# Mutations at the interface of a nanobody designed against a BrnT family toxin

The starting design is a 126-residue nanobody (VHH) modelled against a BrnT family toxin from an Anaerolineales bacterium. All structures and binding outcomes described here are computed predictions, not measurements.

Target sequence: MQSIEIVIIELLWDDWNIEHIARHDVVPDEVELSLTDEHAVFLKAKENRVMVLGRAGDRLISTVMNEQATKGQYYVITARDMSKKERAFYRAQKGKHDE

Starting design: QVQLQESGGGLVAAGGSLRLSCAASGNTSSIEINGWYRQAPGKERELVASIFSSGRTNYADSVKGRFTISRDNAKNTVYLAMASLKPEDTAVYYCAAIEGVRFGDDGEASPRKFYWGQGTQVTVSS

Here is the predicted structure of the unmutated complex.
Amino acid sequence: MQSIEIVIIELLWDDWNIEHIARHDVVPDEVELSLTDEHAVFLKAKENRVMVLGRAGDRLISTVMNEQATKGQYYVITARDMSKKERAFYRAQKGKHDE
Amino acid sequence: QVQLQESGGGLVAAGGSLRLSCAASGNTSSIEINGWYRQAPGKERELVASIFSSGRTNYADSVKGRFTISRDNAKNTVYLAMASLKPEDTAVYYCAAIEGVRFGDDGEASPRKFYWGQGTQVTVSS
Repeated sequence: MQSIEIVIIELLWDDWNIEHIARHDVVPDEVELSLTDEHAVFLKAKENRVMVLGRAGDRLISTVMNEQATKGQYYVITARDMSKKERAFYRAQKGKHDE
Repeated sequence: QVQLQESGGGLVAAGGSLRLSCAASGNTSSIEINGWYRQAPGKERELVASIFSSGRTNYADSVKGRFTISRDNAKNTVYLAMASLKPEDTAVYYCAAIEGVRFGDDGEASPRKFYWGQGTQVTVSS
């Protein structure tokens, strides 16, 4: 009862959020790839929001998305390169995993 | 709980093709994503391609247009079709089955559970 399982089946893309993340030089494929990073970090935020810190190629991406009415569907609110604090957190978590 | 068996690796000339297979056994009901990863000597393991339960696929930039991931649900098998192979593609290829994310009370998820195959060597000669 303590854990909440998040099933991410599909990310939802429209012209608005594609153009929004393009302002940060991010494309949908990079966001999609970052979800499968072996060391990706998932953080639950307010309401139905989820933040993902993950690697796409050599790039470290921070994504915020929220669950839609259909379970497993997430709308990408924004995505950008990780901030300094986010990179530090990501590397710290990855260091724990390396052992 | 989930066991994965890769096959199809080997030695191939540059420009050639290979098809990797990954047969899954055990209880796969919790698997959200299947993927192919690779590790070249001295490098970290990297994502090559992934396929979600919805059928959506994703590819590393280095393999786009040359590799295709697919899934045969009836055979519980995932494939990686590799074409136009380059020496840079030389690596051990691992298939992975990846469970959904679970959050704890602190709002931080445990690392996703990855089930890994044993790996299959792909060597591309110039």

Residues are numbered sequentially along each chain, without an antibody numbering scheme. The binder's CDR3 forms backbone hydrogen bonds with target strand residues Ile4, Ile6, Phe42 and Lys44 and covers the hydrophobic surface around them. CDR1 and CDR2 meet the target loop from Val7 to Ile9 and the helix carrying Glu32 and Thr36. The framework adds salt bridges to target Asp29, Glu38 and Lys94.

Each variant is compared with the reference, the best design so far, and its mutation is carried forward only if it ranks higher.

## 1. Phe114Tyr

Binder Phe114, in CDR3, rests against target Glu38. With tyrosine here, the variant ranks lower. Tyr114 keeps that contact and adds hydrogen bonds to the backbone of target Thr36 and Glu38, but these may not repay the cost of removing its hydroxyl from water.

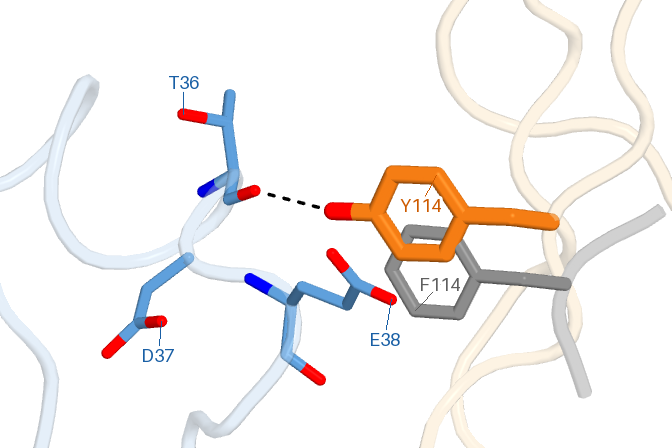
Phe114Tyr, with the old side chain in gray, the new one in orange, and target Thr36, Asp37 and Glu38 in blue. The close-ups each come from a single predicted structure, whose polar contacts are dashed; the discussion ignores those that don't recur across predictions.

## 2. Arg112Gln

In CDR3, Arg112 hydrogen-bonds to the backbone of target Leu35 and lies against target Phe42. Glutamine leaves the ranking about the same. It preserves both contacts, which suggests that the positive charge is dispensable, although some hydrogen bonds shift elsewhere.

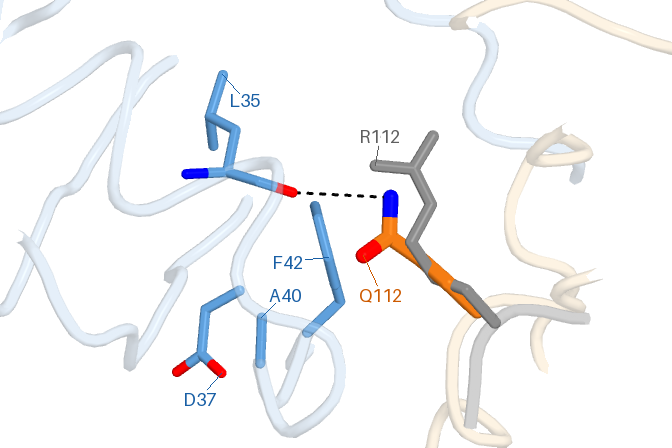
Arg112Gln beside target Leu35, Asp37, Ala40 and Phe42.

## 3. Ser54Ala

Ser54 of CDR2 forms a hydrogen bond with the backbone of target Ile9. The alanine variant ranks about level with the reference. Ala54 only grazes Ile9, so the serine's bond appears to contribute little.

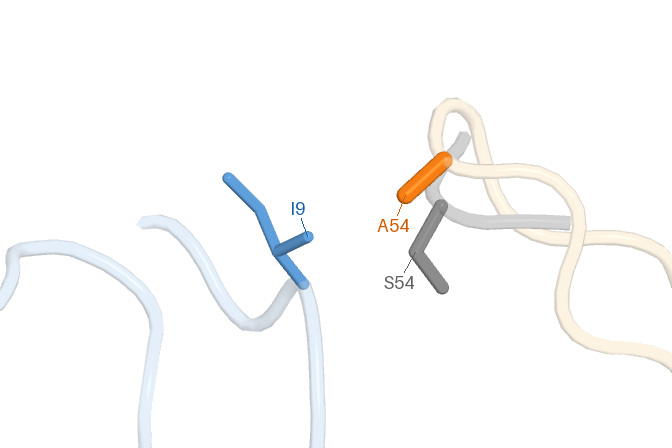
Ser54Ala next to target Ile9.

## 4. Phe103Leu

Phe103 of CDR3 pairs its backbone with target Ile4 and contacts target Ile6, Phe42, Leu43, Lys44 and Val50. The leucine variant is predicted to bind better and becomes the reference. Leu103 keeps all these contacts except Val50. Binder Ala109 trades target Phe42 for Phe89 and Gln93, binder Phe52 reaches target Thr36, and binder Gly107 loses its bond to target Lys44. A smaller hydrophobic side chain may let the loop settle more comfortably.

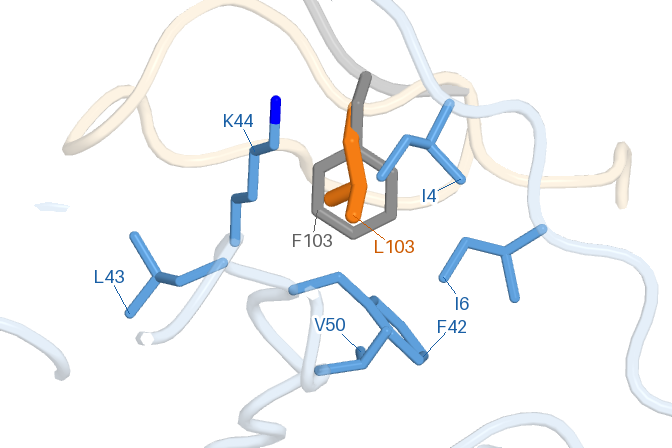
Phe103Leu among target Ile4, Ile6, Phe42, Leu43, Lys44 and Val50.

## 5. Val101Tyr

Val101 of CDR3 shares a backbone hydrogen bond with target Ile6 and sits against both Ile6 and Phe42. With tyrosine, the design ranks far lower. The local contacts persist, but binder Ala109 loses target Phe89 and Gln93, and binder Ser54 no longer presses against target Ile9. The large ring probably fits only by displacing other parts of the interface.

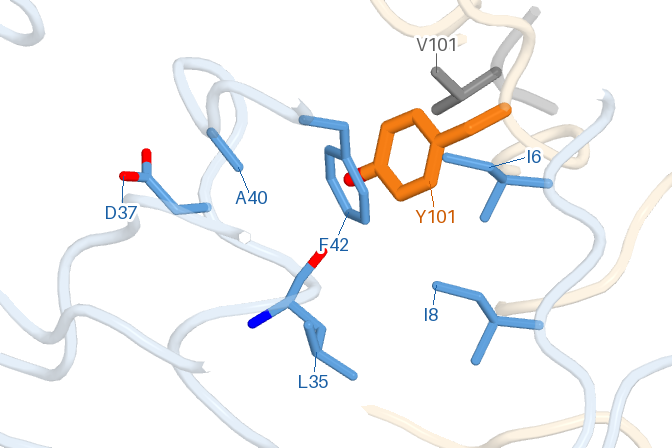
Val101Tyr with target Ile6, Ile8, Leu35 and Phe42.

## 6. Arg56Val

Arg56, in CDR2, makes a salt bridge with target Glu32 and a hydrogen bond to the backbone of target Ile9. The valine variant is predicted to bind worse. Short and nonpolar, Val56 merely brushes Ile9, and the loss of both polar interactions is the likely cause.

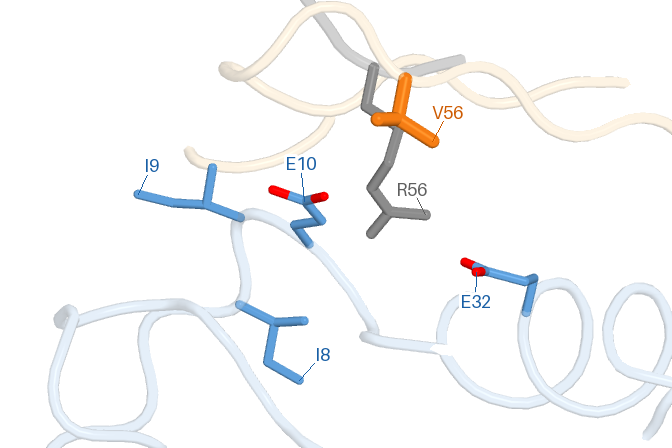
Arg56Val near target Ile8, Ile9, Glu10 and Glu32.

## 7. Val101Ile

Isoleucine adds one carbon to binder Val101, which lies against target Ile6 and Phe42. The variant ranks lower. Ile101 retains the valine's contacts, while binder Ala109 loses target Gln93 and binder Asp105 gains target Met1 and Gln2. Together with the tyrosine result, this suggests a site with little spare room.

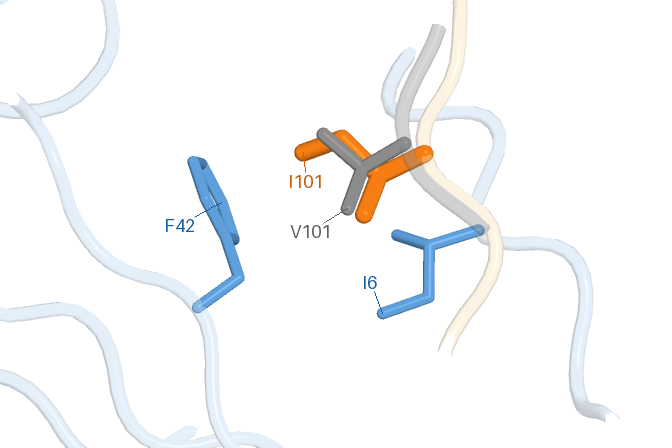
Val101Ile beside target Ile6 and Phe42.

## 8. Asp105Tyr

Asp105 of CDR3 has only a marginal contact with target Gln2. Replacing it with tyrosine makes no clear difference to the ranking. Tyr105 leans on target Met1, but a contact with this probably mobile chain end seems to be worth little.

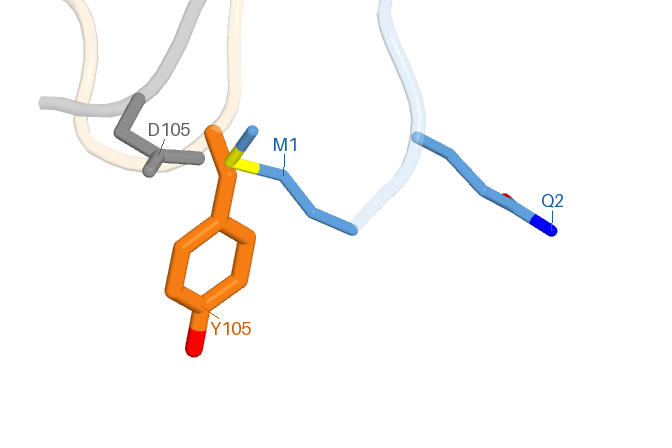
Asp105Tyr near target Met1 and Gln2.

## 9. Asn58His

In the reference, Asn58 of CDR2 lies just within reach of target Glu32. Histidine here ranks lower. His58 both rests on Glu32 and hydrogen-bonds to it, and binder Asp105 gains a contact with target Met1. These added contacts do not explain the decline.

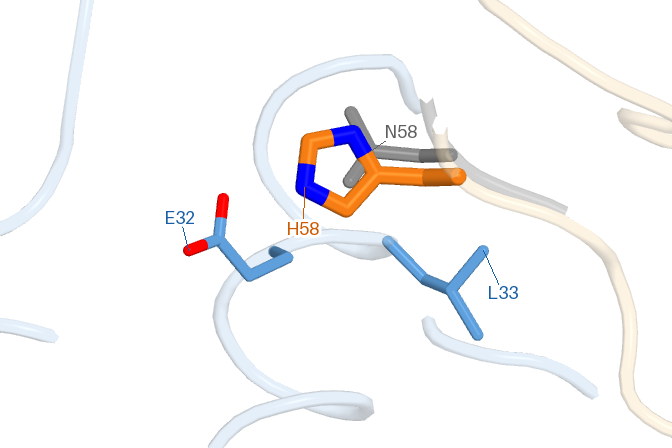
Asn58His beside target Glu32 and Leu33.

## 10. Phe114Tyr

Binder Phe114, still against target Glu38, changes to tyrosine in a design that now carries Leu103. Predicted binding is again worse. Tyr114 stays on Glu38 and bonds to the backbone of target Thr36 and Asp37, while binder Ala109 loses target Gln93. The hydroxyl appears unfavorable in both backgrounds, even though it finds partners.

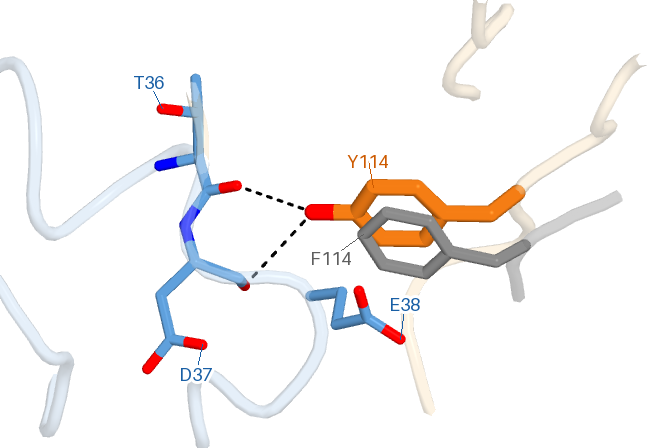
Phe114Tyr with target Thr36, Asp37 and Glu38.

## 11. Phe114Lys

Lysine puts a positive charge where the ring of binder Phe114 meets target Glu38. The variant ranks far lower. The prediction gives no reliable placement for the binder, so new contacts cannot be assigned. A flexible, charged chain may be a poor substitute for the nonpolar ring, even beside an acidic residue.

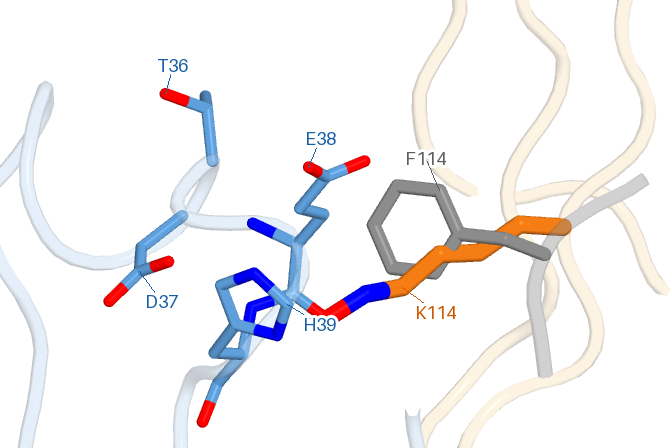
Phe114Lys with target Thr36, Asp37, Glu38 and His39.

## 12. Ser54Asp

Binder Ser54 touches target Ile9 and hydrogen-bonds to its backbone. With aspartate, the design is predicted to bind far worse, and its position on the target is too uncertain to interpret. Since alanine is tolerated, the added charge or bulk is a likelier cause than the lost hydroxyl, perhaps through repulsion from nearby target Glu10.

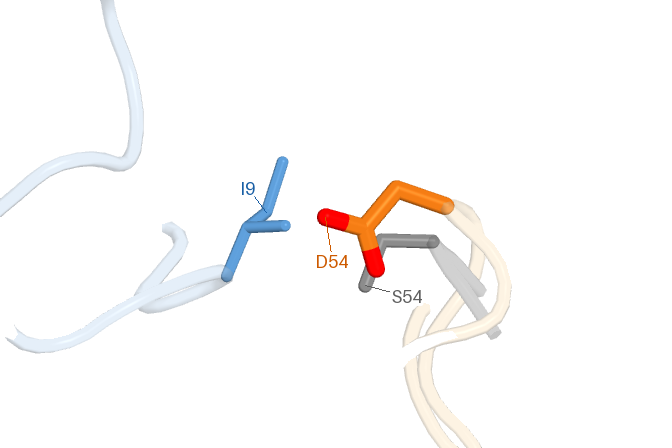
Ser54Asp with target Ile9.

## 13. Pro111Arg

Pro111 of CDR3 makes only glancing contact with target Ala40. The arginine variant ranks higher and becomes the reference, with Leu103 retained. Arg111 lies along target His39, Val41 and His97, and hydrogen-bonds to both histidines and the backbone of target Gln93. Its long side chain probably helps by engaging a surface that proline cannot reach. Elsewhere, binder Glu32 now sits close to target Glu5.

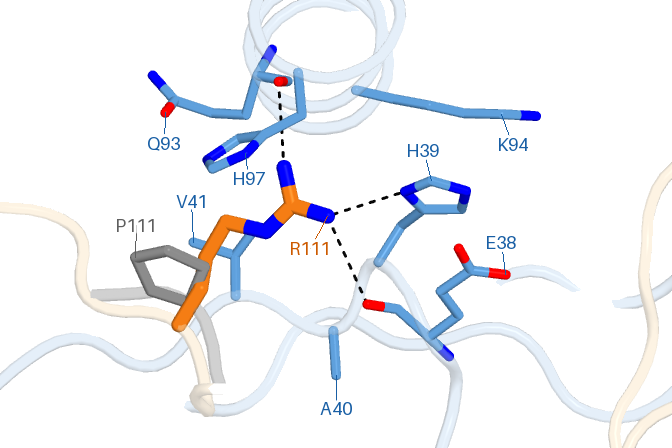
Pro111Arg among target His39, Ala40, Val41, Gln93 and His97.

## 14. Asn58Lys

Binder Asn58 lightly contacts target Glu32 and Leu33. Lysine lowers the ranking. Lys58 only skims Glu32 and forms no salt bridge with it. Binder Phe52 also loses target Thr36, and binder Asp61 approaches the similarly charged target Asp29. Given the histidine result, a larger side chain may fit poorly against this helix.

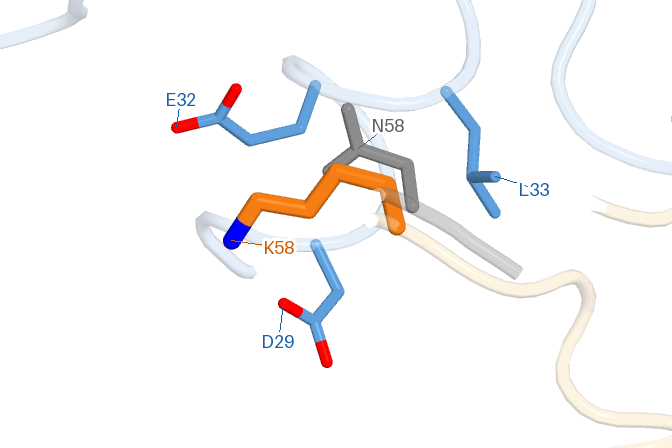
Asn58Lys near target Asp29, Glu32 and Leu33.

## 15. Glu32Gly

The binder's own Glu32, in CDR1, contacts target Val7 and lies near the negative charge of target Glu5. The glycine variant is predicted to bind better and becomes the reference. Gly32 has only faint contact with target Val7, Ile8 and Ile9. Binder Phe52 shifts from target Thr36 to target Glu32 and Leu35, and binder Ser53 meets target Ile9. Relief of charge repulsion is a plausible reason, although the repacking of CDR2 may also contribute.

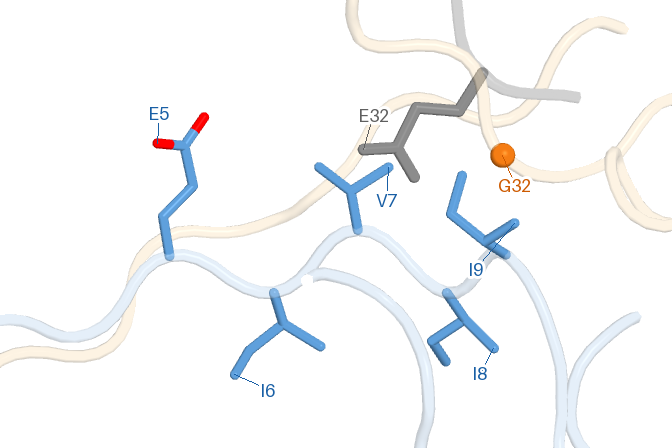
Binder mutation Glu32Gly beside target Glu5, Ile6, Val7, Ile8 and Ile9.

## 16. Phe114Lys

Lysine replaces binder Phe114, which still contacts target Glu38, in the design carrying Gly32, Leu103 and Arg111. This variant ranks far lower. Lys114 lies against Glu38 and bonds to its backbone without forming a salt bridge, and the bridge between binder Glu44 and target Lys94 disappears. As with tyrosine, a polar group seems to cost more here than its hydrogen bonding returns.

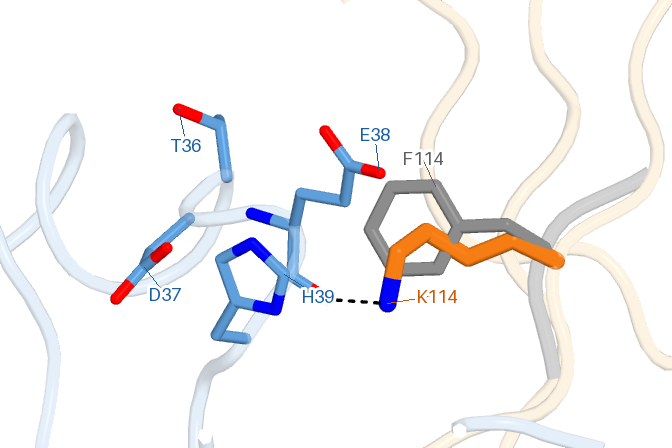
Phe114Lys beside target Thr36, Asp37, Glu38 and His39.

## The final design and what the target favors

The best design overall is Glu32Gly + Phe103Leu + Pro111Arg. It ranks far higher than the starting design, and its interface is predicted with confidence.

Final design: QVQLQESGGGLVAAGGSLRLSCAASGNTSSIGINGWYRQAPGKERELVASIFSSGRTNYADSVKGRFTISRDNAKNTVYLAMASLKPEDTAVYYCAAIEGVRLGDDGEASRRKFYWGQGTQVTVSS

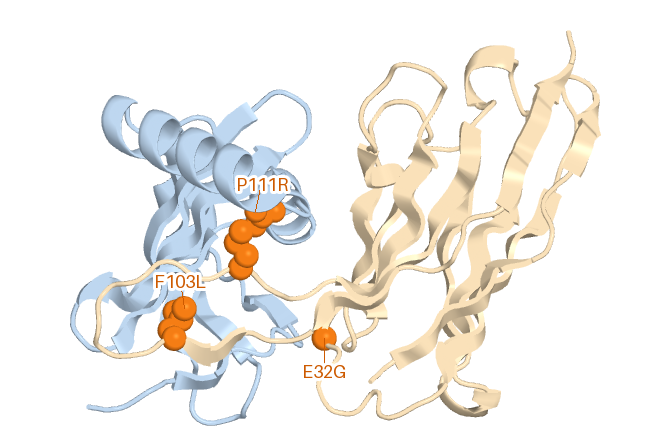
The whole final complex, with the target in pale blue, the binder in pale orange and the side chains that differ from the start as orange spheres.

The predictions favor a CDR3 that pairs its backbone with the target strands and covers target Ile6 and Phe42 with compact hydrophobic side chains: valine at binder position 101 and leucine at 103. They also favor a long hydrogen-bond donor, arginine, at 111 to reach target His39 and His97, and the nonpolar ring of phenylalanine at 114 against target Glu38. Binder position 112 accepts glutamine, and 105 accepts tyrosine, neither with a clear gain.

In the other binder loops, the preferred residues are Arg56, which bridges to target Glu32, the modestly sized Asn58, a small neutral residue at 54, and glycine over glutamate at 32. Framework contacts with target Thr36, Glu38 and Lys94 remain in the final model, though no variant tests those binder positions.

The predictions argue against extra bulk at binder positions 101 and 58, polar or charged groups at 114, and negative charge at 54 or 32. An added hydrogen bond is not enough on its own, since several variants gain one and still rank lower.